The target is a glycosyltransferase subfamily 4-like N-terminal domain-containing protein from a marine sediment metagenome. The sequence used here may represent a single domain.

Target sequence: MRISFTGTSHRDLTKRQWGELLAYLTKHREEINRIHHGDCINADTQFHALVEHLGMRHLVVLHPPRSSKKRAFCSAPISAAPAPYLKRNRKLATICDVLLAAPAQEREIQRSGTWATIRYARALGRPVKIFIP

Starting minibinder, 70 residues: MSEEEYERLWNELHQAVQFQKDTVRKLNAEGARILKMLFEVKKGYVEGHVKYETKDGEIVKVKIRRPIKN

Structure prediction before any mutation:
Amino acid sequence: MRISFTGTSHRDLTKRQWGELLAYLTKHREEINRIHHGDCINADTQFHALVEHLGMRHLVVLHPPRSSKKRAFCSAPISAAPAPYLKRNRKLATICDVLLAAPAQEREIQRSGTWATIRYARALGRPVKIFIP
Amino acid sequence: MSEEEYERLWNELHQAVQFQKDTVRKLNAEGARILKMLFEVKKGYVEGHVKYETKDGEIVKVKIRRPIKN
Repeated sequence: MRISFTGTSHRDLTKRQWGELLAYLTKHREEINRIHHGDCINADTQFHALVEHLGMRHLVVLHPPRSSKKRAFCSAPISAAPAPYLKRNRKLATICDVLLAAPAQEREIQRSGTWATIRYARALGRPVKIFIP
Repeated sequence: MSEEEYERLWNELHQAVQFQKDTVRKLNAEGARILKMLFEVKKGYVEGHVKYETKDGEIVKVKIRRPIKN
């Protein structure tokens, strides 16, 4: 099972989101064979730390932003070239079997990158697991 | 996992994330400094400022360019 993770670059995961992501990764550890995320500061970095803690770093493919201010530079075996925001969000939604999403707000909003990625994945028929704050 | 073990793990991973974020911030700042130096070498000068005090006691700050030697 290939997973993609999307979360906000504007704040850290809540303890609730973090704990539920830990539980999800632990439960599905033997099924997961690839992990994609955006290599952004905050949510993506905390997700990456969970992946490393579980010994799953070898499965990671990074999809970094062009902005060095927003890029986390996580350590992973594979990294795509930096790309613009919309292209990265589309790629994350397309390349996965399941999208894991940790939005900053429980409500869907138009100016959220995380919610934009959710909408795109749903339009593509990808299952989405939402981790509300 | 006990509540104490969970809290300890949260704190440990959170500290590691903050260390990574701080390290990247420092490296970005150094990279920006190096890039500026490379642009200055390509242009052949370094920008700076000099301050003059006027006869009225005002401080005037003027932008200047200094050639890079060699």

The site on the target combines a helical surface, including K15, W18, G19, Q46, A49, E52 and H53, with loops bearing D12, N42, A72 and F73. All structures and outcomes here are computed, and none is measured.

Each step mutates the binder and is compared with the reference, the best design so far. The first reference is the starting design, which has no reliable placement on the target.

## Step 1: L13H

The takeaway for L13H is that predicted binding deteriorates. A hydrophobic leucine in the binder's first helix becomes a more polar histidine. Neither design docks reliably, so contacts cannot explain the loss, and L13 stays.

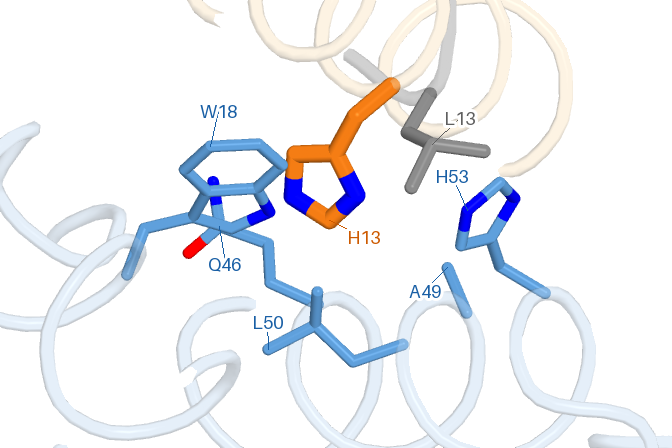
L13H near target W18, A49 and H53, with the old side chain gray, the new one orange and target residues blue. These views use one predicted model apiece and draw its polar contacts as dashes; the text counts only contacts that most of the models share.

## Step 2: Y6F

When it comes to Y6F, modelled binding gets better. The binder now takes a defined position, with F6 in helix 1 resting against target W18 and G19. Only a hydroxyl is removed, which suggests that this patch prefers a nonpolar ring. The variant becomes the reference.

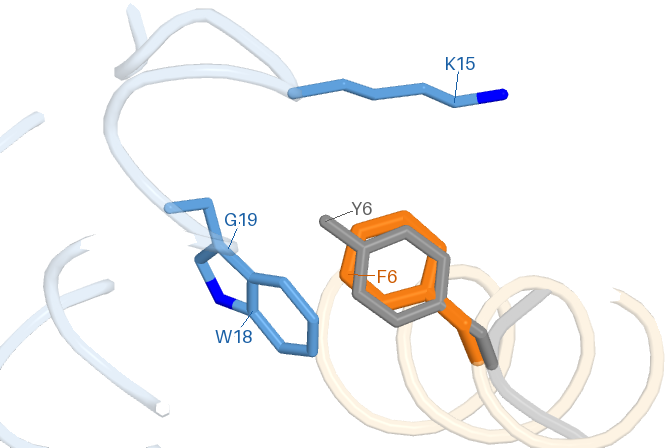
Y6F beside target K15, W18 and G19.

## Step 3: W10Y and Q20R

Predicted binding strength for the W10Y and Q20R variant is lower than for the reference. In helix 1, W10 lies against target K15 and W18, and Q20 hydrogen-bonds to the backbone of target A72. The variant docks uncertainly and is dropped. Either the smaller ring or the longer, charged arginine could be responsible.

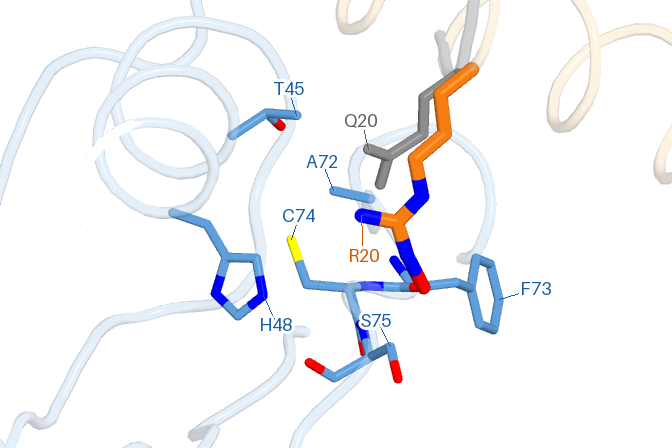
Q20R near target T45, A72, F73 and C74.

## Step 4: F6S and H14F

The computed effect of F6S with H14F on binding is detrimental. Serine removes the ring that meets target W18 and G19, while phenylalanine replaces a helix 1 histidine that only grazes target D12 and Q46. No clear binding mode remains, possibly because of the lost ring, and neither mutation is kept.

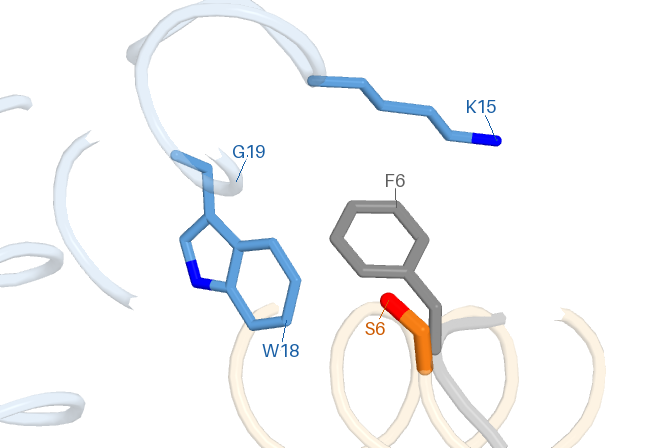
F6S beside target K15, W18 and G19.

## Step 5: F6G and E7Q

F6G with E7Q makes predicted binding much weaker. Glycine has no side chain to pack and tends to destabilize helices. Glutamine lacks the charge behind E7's salt bridge to target K15. Both may contribute to the loss of a defined placement, and the reference stands.

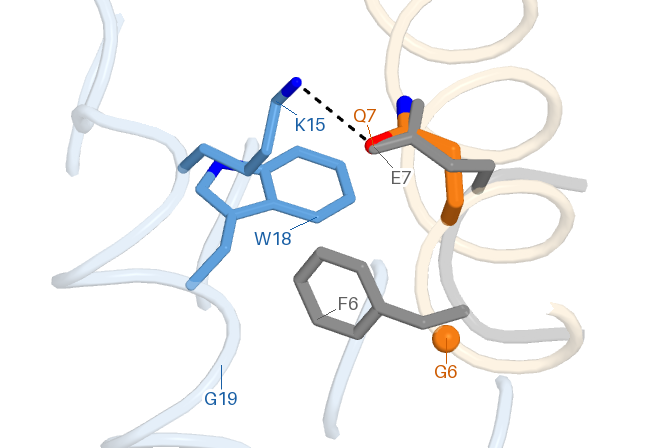
F6G and E7Q with target K15, W18 and G19.

## Step 6: V24R

With V24R in place, the binder is expected to bind far worse. V24, late in helix 1, touches the ring of target F73, whereas the variant cannot be placed reliably. A long, charged side chain probably suits this nonpolar contact poorly. Valine is retained.

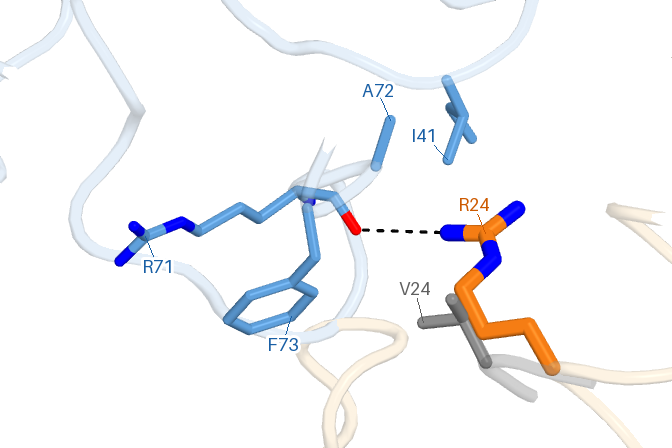
V24R near target I41, R71, A72 and F73.

## Step 7: M1V and Q20F

The takeaway for M1V with Q20F is that predicted binding holds steady. At the binder's N-terminus, valine loses methionine's contact with target L22. F20 exchanges a hydrogen bond for packing against target T45, A72 and C74. Elsewhere, K21 gains a salt bridge to target D12 and I34 meets target F73, while N28 leaves target S68. Gains and losses may cancel, and the reference is unchanged.

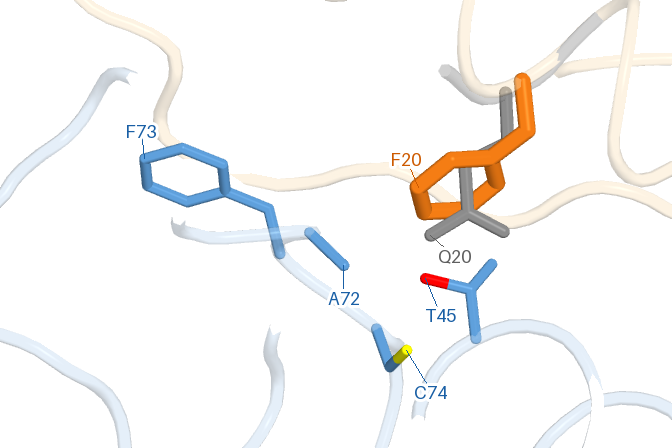
Q20F among target T45, A72, F73 and C74.

## Step 8: V17A and E58K

As for V17A with E58K, modelled binding stays about where it was. Alanine in helix 1 keeps valine's contacts with target T45 and Q46, and position 58, in strand 3, makes no lasting contact in either form. L13 now reaches target A49, and H14 engages target D12 and Q46, without net benefit. The pair is not adopted.

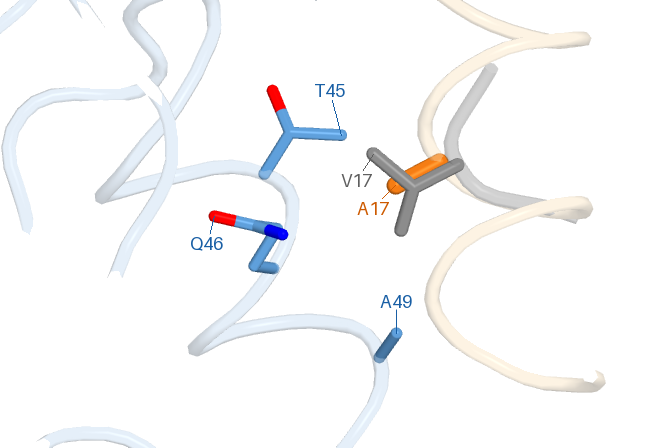
V17A beside target T45, Q46 and A49.

## Step 9: H14Y

Predicted binding strength for the H14Y variant seems level with the reference. Like histidine, tyrosine only brushes target D12 and Q46, which may be why little changes, although L13 gains contact with target A49. The reference keeps H14.

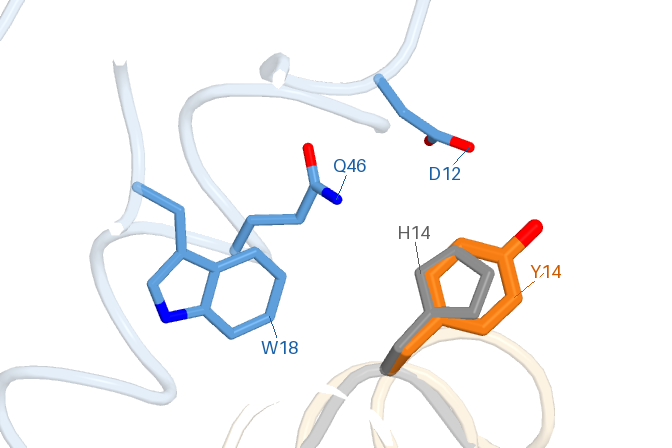
H14Y near target D12, W18 and Q46.

## Step 10: F6E

The computed effect of F6E on binding is strongly detrimental. A carboxylate replaces the ring lying against target W18 and G19, and docking becomes uncertain. Burying a charge there would likely cost hydration while returning little packing. F6 stays.

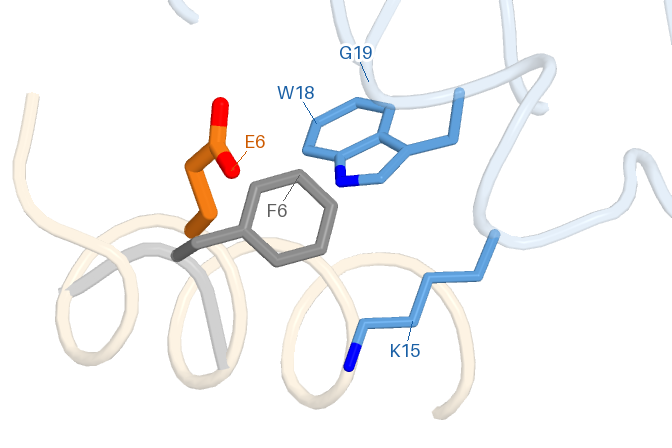
F6E beside target K15, W18 and G19.

## Step 11: L9I and W10Y

L9I with W10Y makes predicted binding weaker. Both original helix 1 residues touch target W18, with L9 also reaching target H53 and W10 target K15. Isoleucine branches nearer the backbone and tyrosine offers less surface, so either could loosen this cluster. The variant has no dependable placement and is discarded.

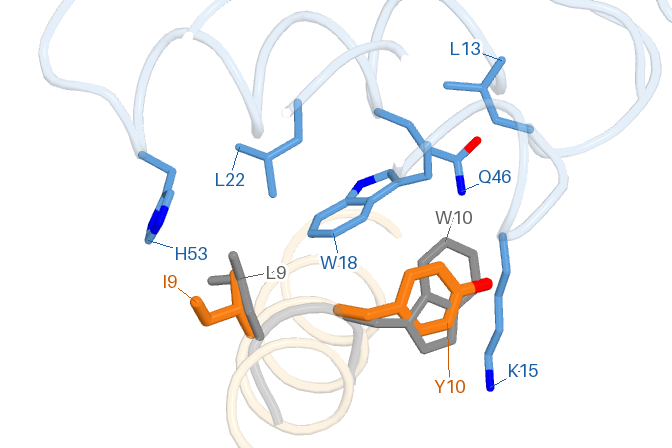
L9I and W10Y with target K15, W18, L22 and H53.

## Step 12: F6Y and L9I

With F6Y and L9I in place, the binder is expected to bind much worse. Two side chains that rest on target W18 change together, and no clear binding mode survives. Step 2 points to the restored hydroxyl as a liability, though isoleucine may add to it. The reference holds.

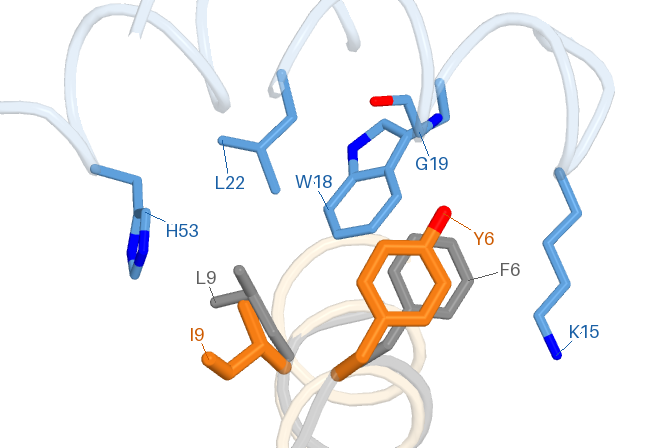
F6Y and L9I with target W18, G19, L22 and H53.

## Step 13: H14Y and A16K

The takeaway for H14Y with A16K is that predicted binding improves. Y14 turns a glancing contact into a hydrogen bond with target D12. K16, also in helix 1, forms a salt bridge with target E52 where alanine had no stable partner. Because H14Y alone is neutral in step 9, lysine appears to make the difference, perhaps in cooperation with tyrosine. Both enter the reference.

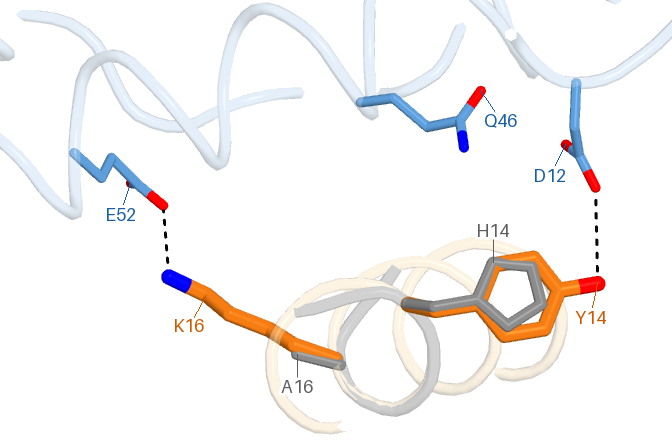
H14Y and A16K with target D12, Q46 and E52.

## Step 14: E7I and K21L

When it comes to E7I with K21L, modelled binding gets far worse. These hydrophobic replacements in helix 1 can supply neither E7's salt bridge to target K15 nor K21's hydrogen bond to target N42, and the binder's position becomes uncertain. Their separate effects are unknown, and both are rejected.

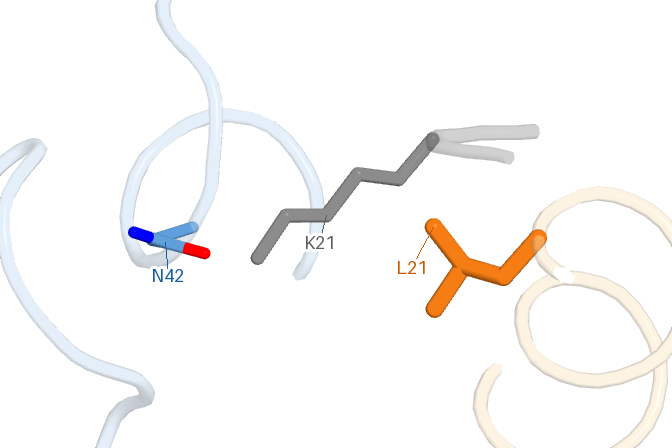
K21L near target N42, with the variant laid onto the earlier design's pose.

## Step 15: L9T

Predicted binding strength for the L9T variant is lower than for the reference. Leucine spans target W18 and H53, while the shorter, more polar threonine reaches only the histidine. Reduced hydrophobic packing is a likely cause, and L9 stays.

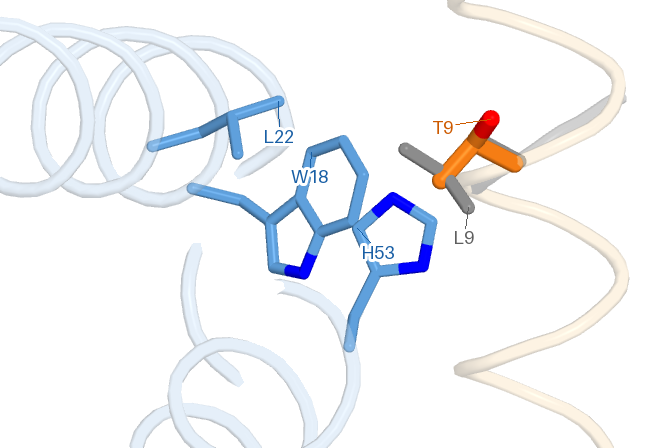
L9T beside target W18, L22 and H53.

## Step 16: L9R and V17Y

The computed effect of L9R with V17Y on binding is detrimental. R9 hydrogen-bonds to target H53 but gives up target W18. Y17 keeps valine's partners and adds hydrogen bonds to target D12 and N42, while the binder's first strand gains contacts with target F73 and S75. The added contacts do not explain the decline, which might reflect lost tryptophan packing or the cost of burying polar groups. The reference is unchanged.

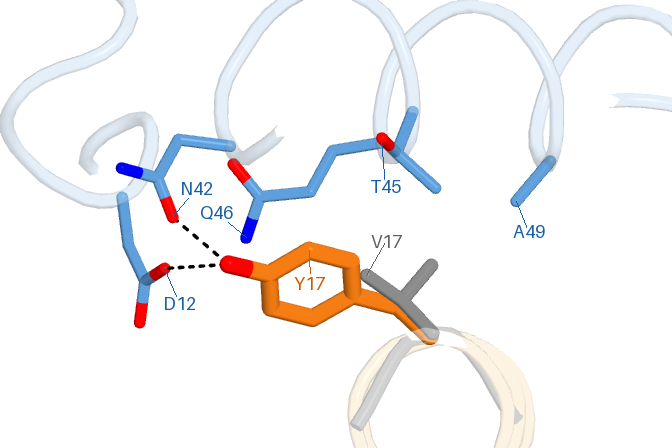
V17Y among target D12, N42, T45 and Q46.

## Step 17: K16P

K16P makes predicted binding much stronger. The salt bridge to target E52 disappears, and proline has no persistent contact of its own. Elsewhere, F6 gains target K15, and I34 and L38 in strand 1 reach target F73 and S75, respectively, as V24 leaves target F73. Proline can bend a helix and may reposition the binder, but local contacts do not explain the gain. This variant becomes the reference.

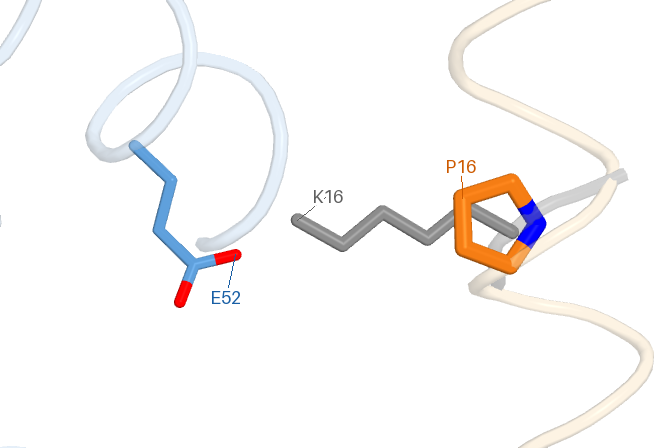
K16P near target E52.

## Step 18: F6Y and V17A

With F6Y and V17A in place, the binder is expected to bind far worse. Y6 still rests on target W18 and G19 but trades packing against target K15 for a hydrogen bond to its backbone. A17 keeps target T45 and loses target Q46. New contacts from Q18 to target D12 and from V24 to target A72 do not compensate. Step 2 casts suspicion on tyrosine, although neither mutation is isolated here. Both are dropped.

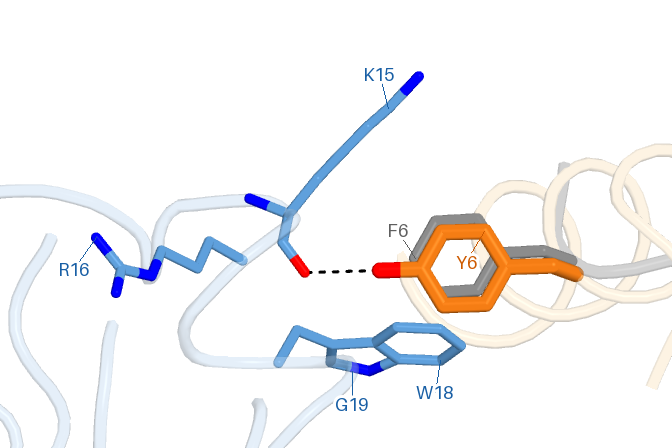
F6Y beside target K15, R16, W18 and G19.

## Step 19: P16K and V17A

The takeaway for P16K with V17A is that predicted binding improves. Unlike proline, K16 pairs with target E52 and lies against target A49, while A17 retains only target Q46. M1 and F6 gain target L22 and L13 gains target A49, although L9 loses target W18.

Both mutations are kept. The result differs from the step 13 design only by V17A, so alanine is favorable alongside Y14 and K16, perhaps by letting the helix settle closer. Steps 8 and 18, with other accompanying residues, show no such benefit.

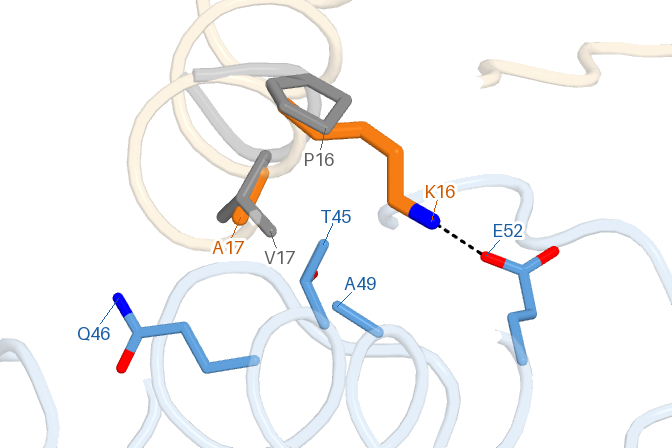
P16K and V17A with target T45, Q46, A49 and E52.

## The final design

The step 19 design is the best overall, carrying Y6F, H14Y, A16K and V17A. It is predicted to bind far better than the start, with a confidently modelled interface.

Final sequence: MSEEEFERLWNELYQKAQFQKDTVRKLNAEGARILKMLFEVKKGYVEGHVKYETKDGEIVKVKIRRPIKN

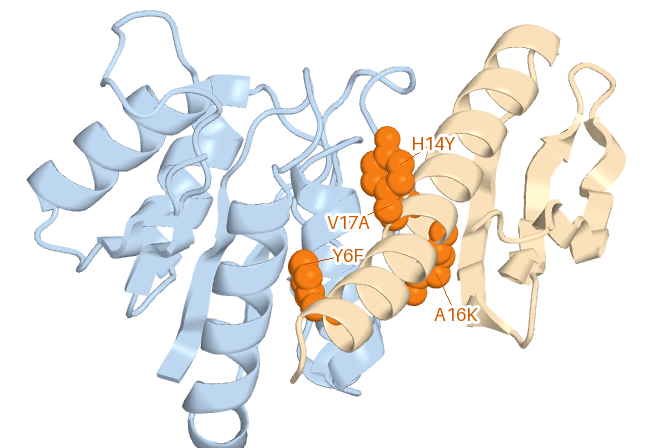
The final complex, with the target pale blue, the binder pale orange and side chains that differ from the start as orange spheres.

## What the target wants

The predictions favor a binder helix that surrounds target W18 with hydrophobic and aromatic side chains: F6, W10, L13 and Y14, with L9 nearby on target H53. Phenylalanine at position 6 has the strongest support, since every variant replacing it fares worse, even with tyrosine.

Polar partners border this patch. E7 pairs with target K15 and K16 with target E52, while Y14, Q20 and K21 hydrogen-bond to target D12, the target A72 backbone and target N42, respectively. Positions 16 and 17 are best judged together: proline outperforms lysine beside V17, yet lysine with A17 surpasses both. Nonpolar V24, I34, M37 and L38 cover the target loop from A72 to S75.

The predictions argue against charge at position 6, threonine at 9, histidine at 13, arginine at 24, and making positions 7 and 21 both hydrophobic. They also caution against choosing a side chain merely because it adds contacts.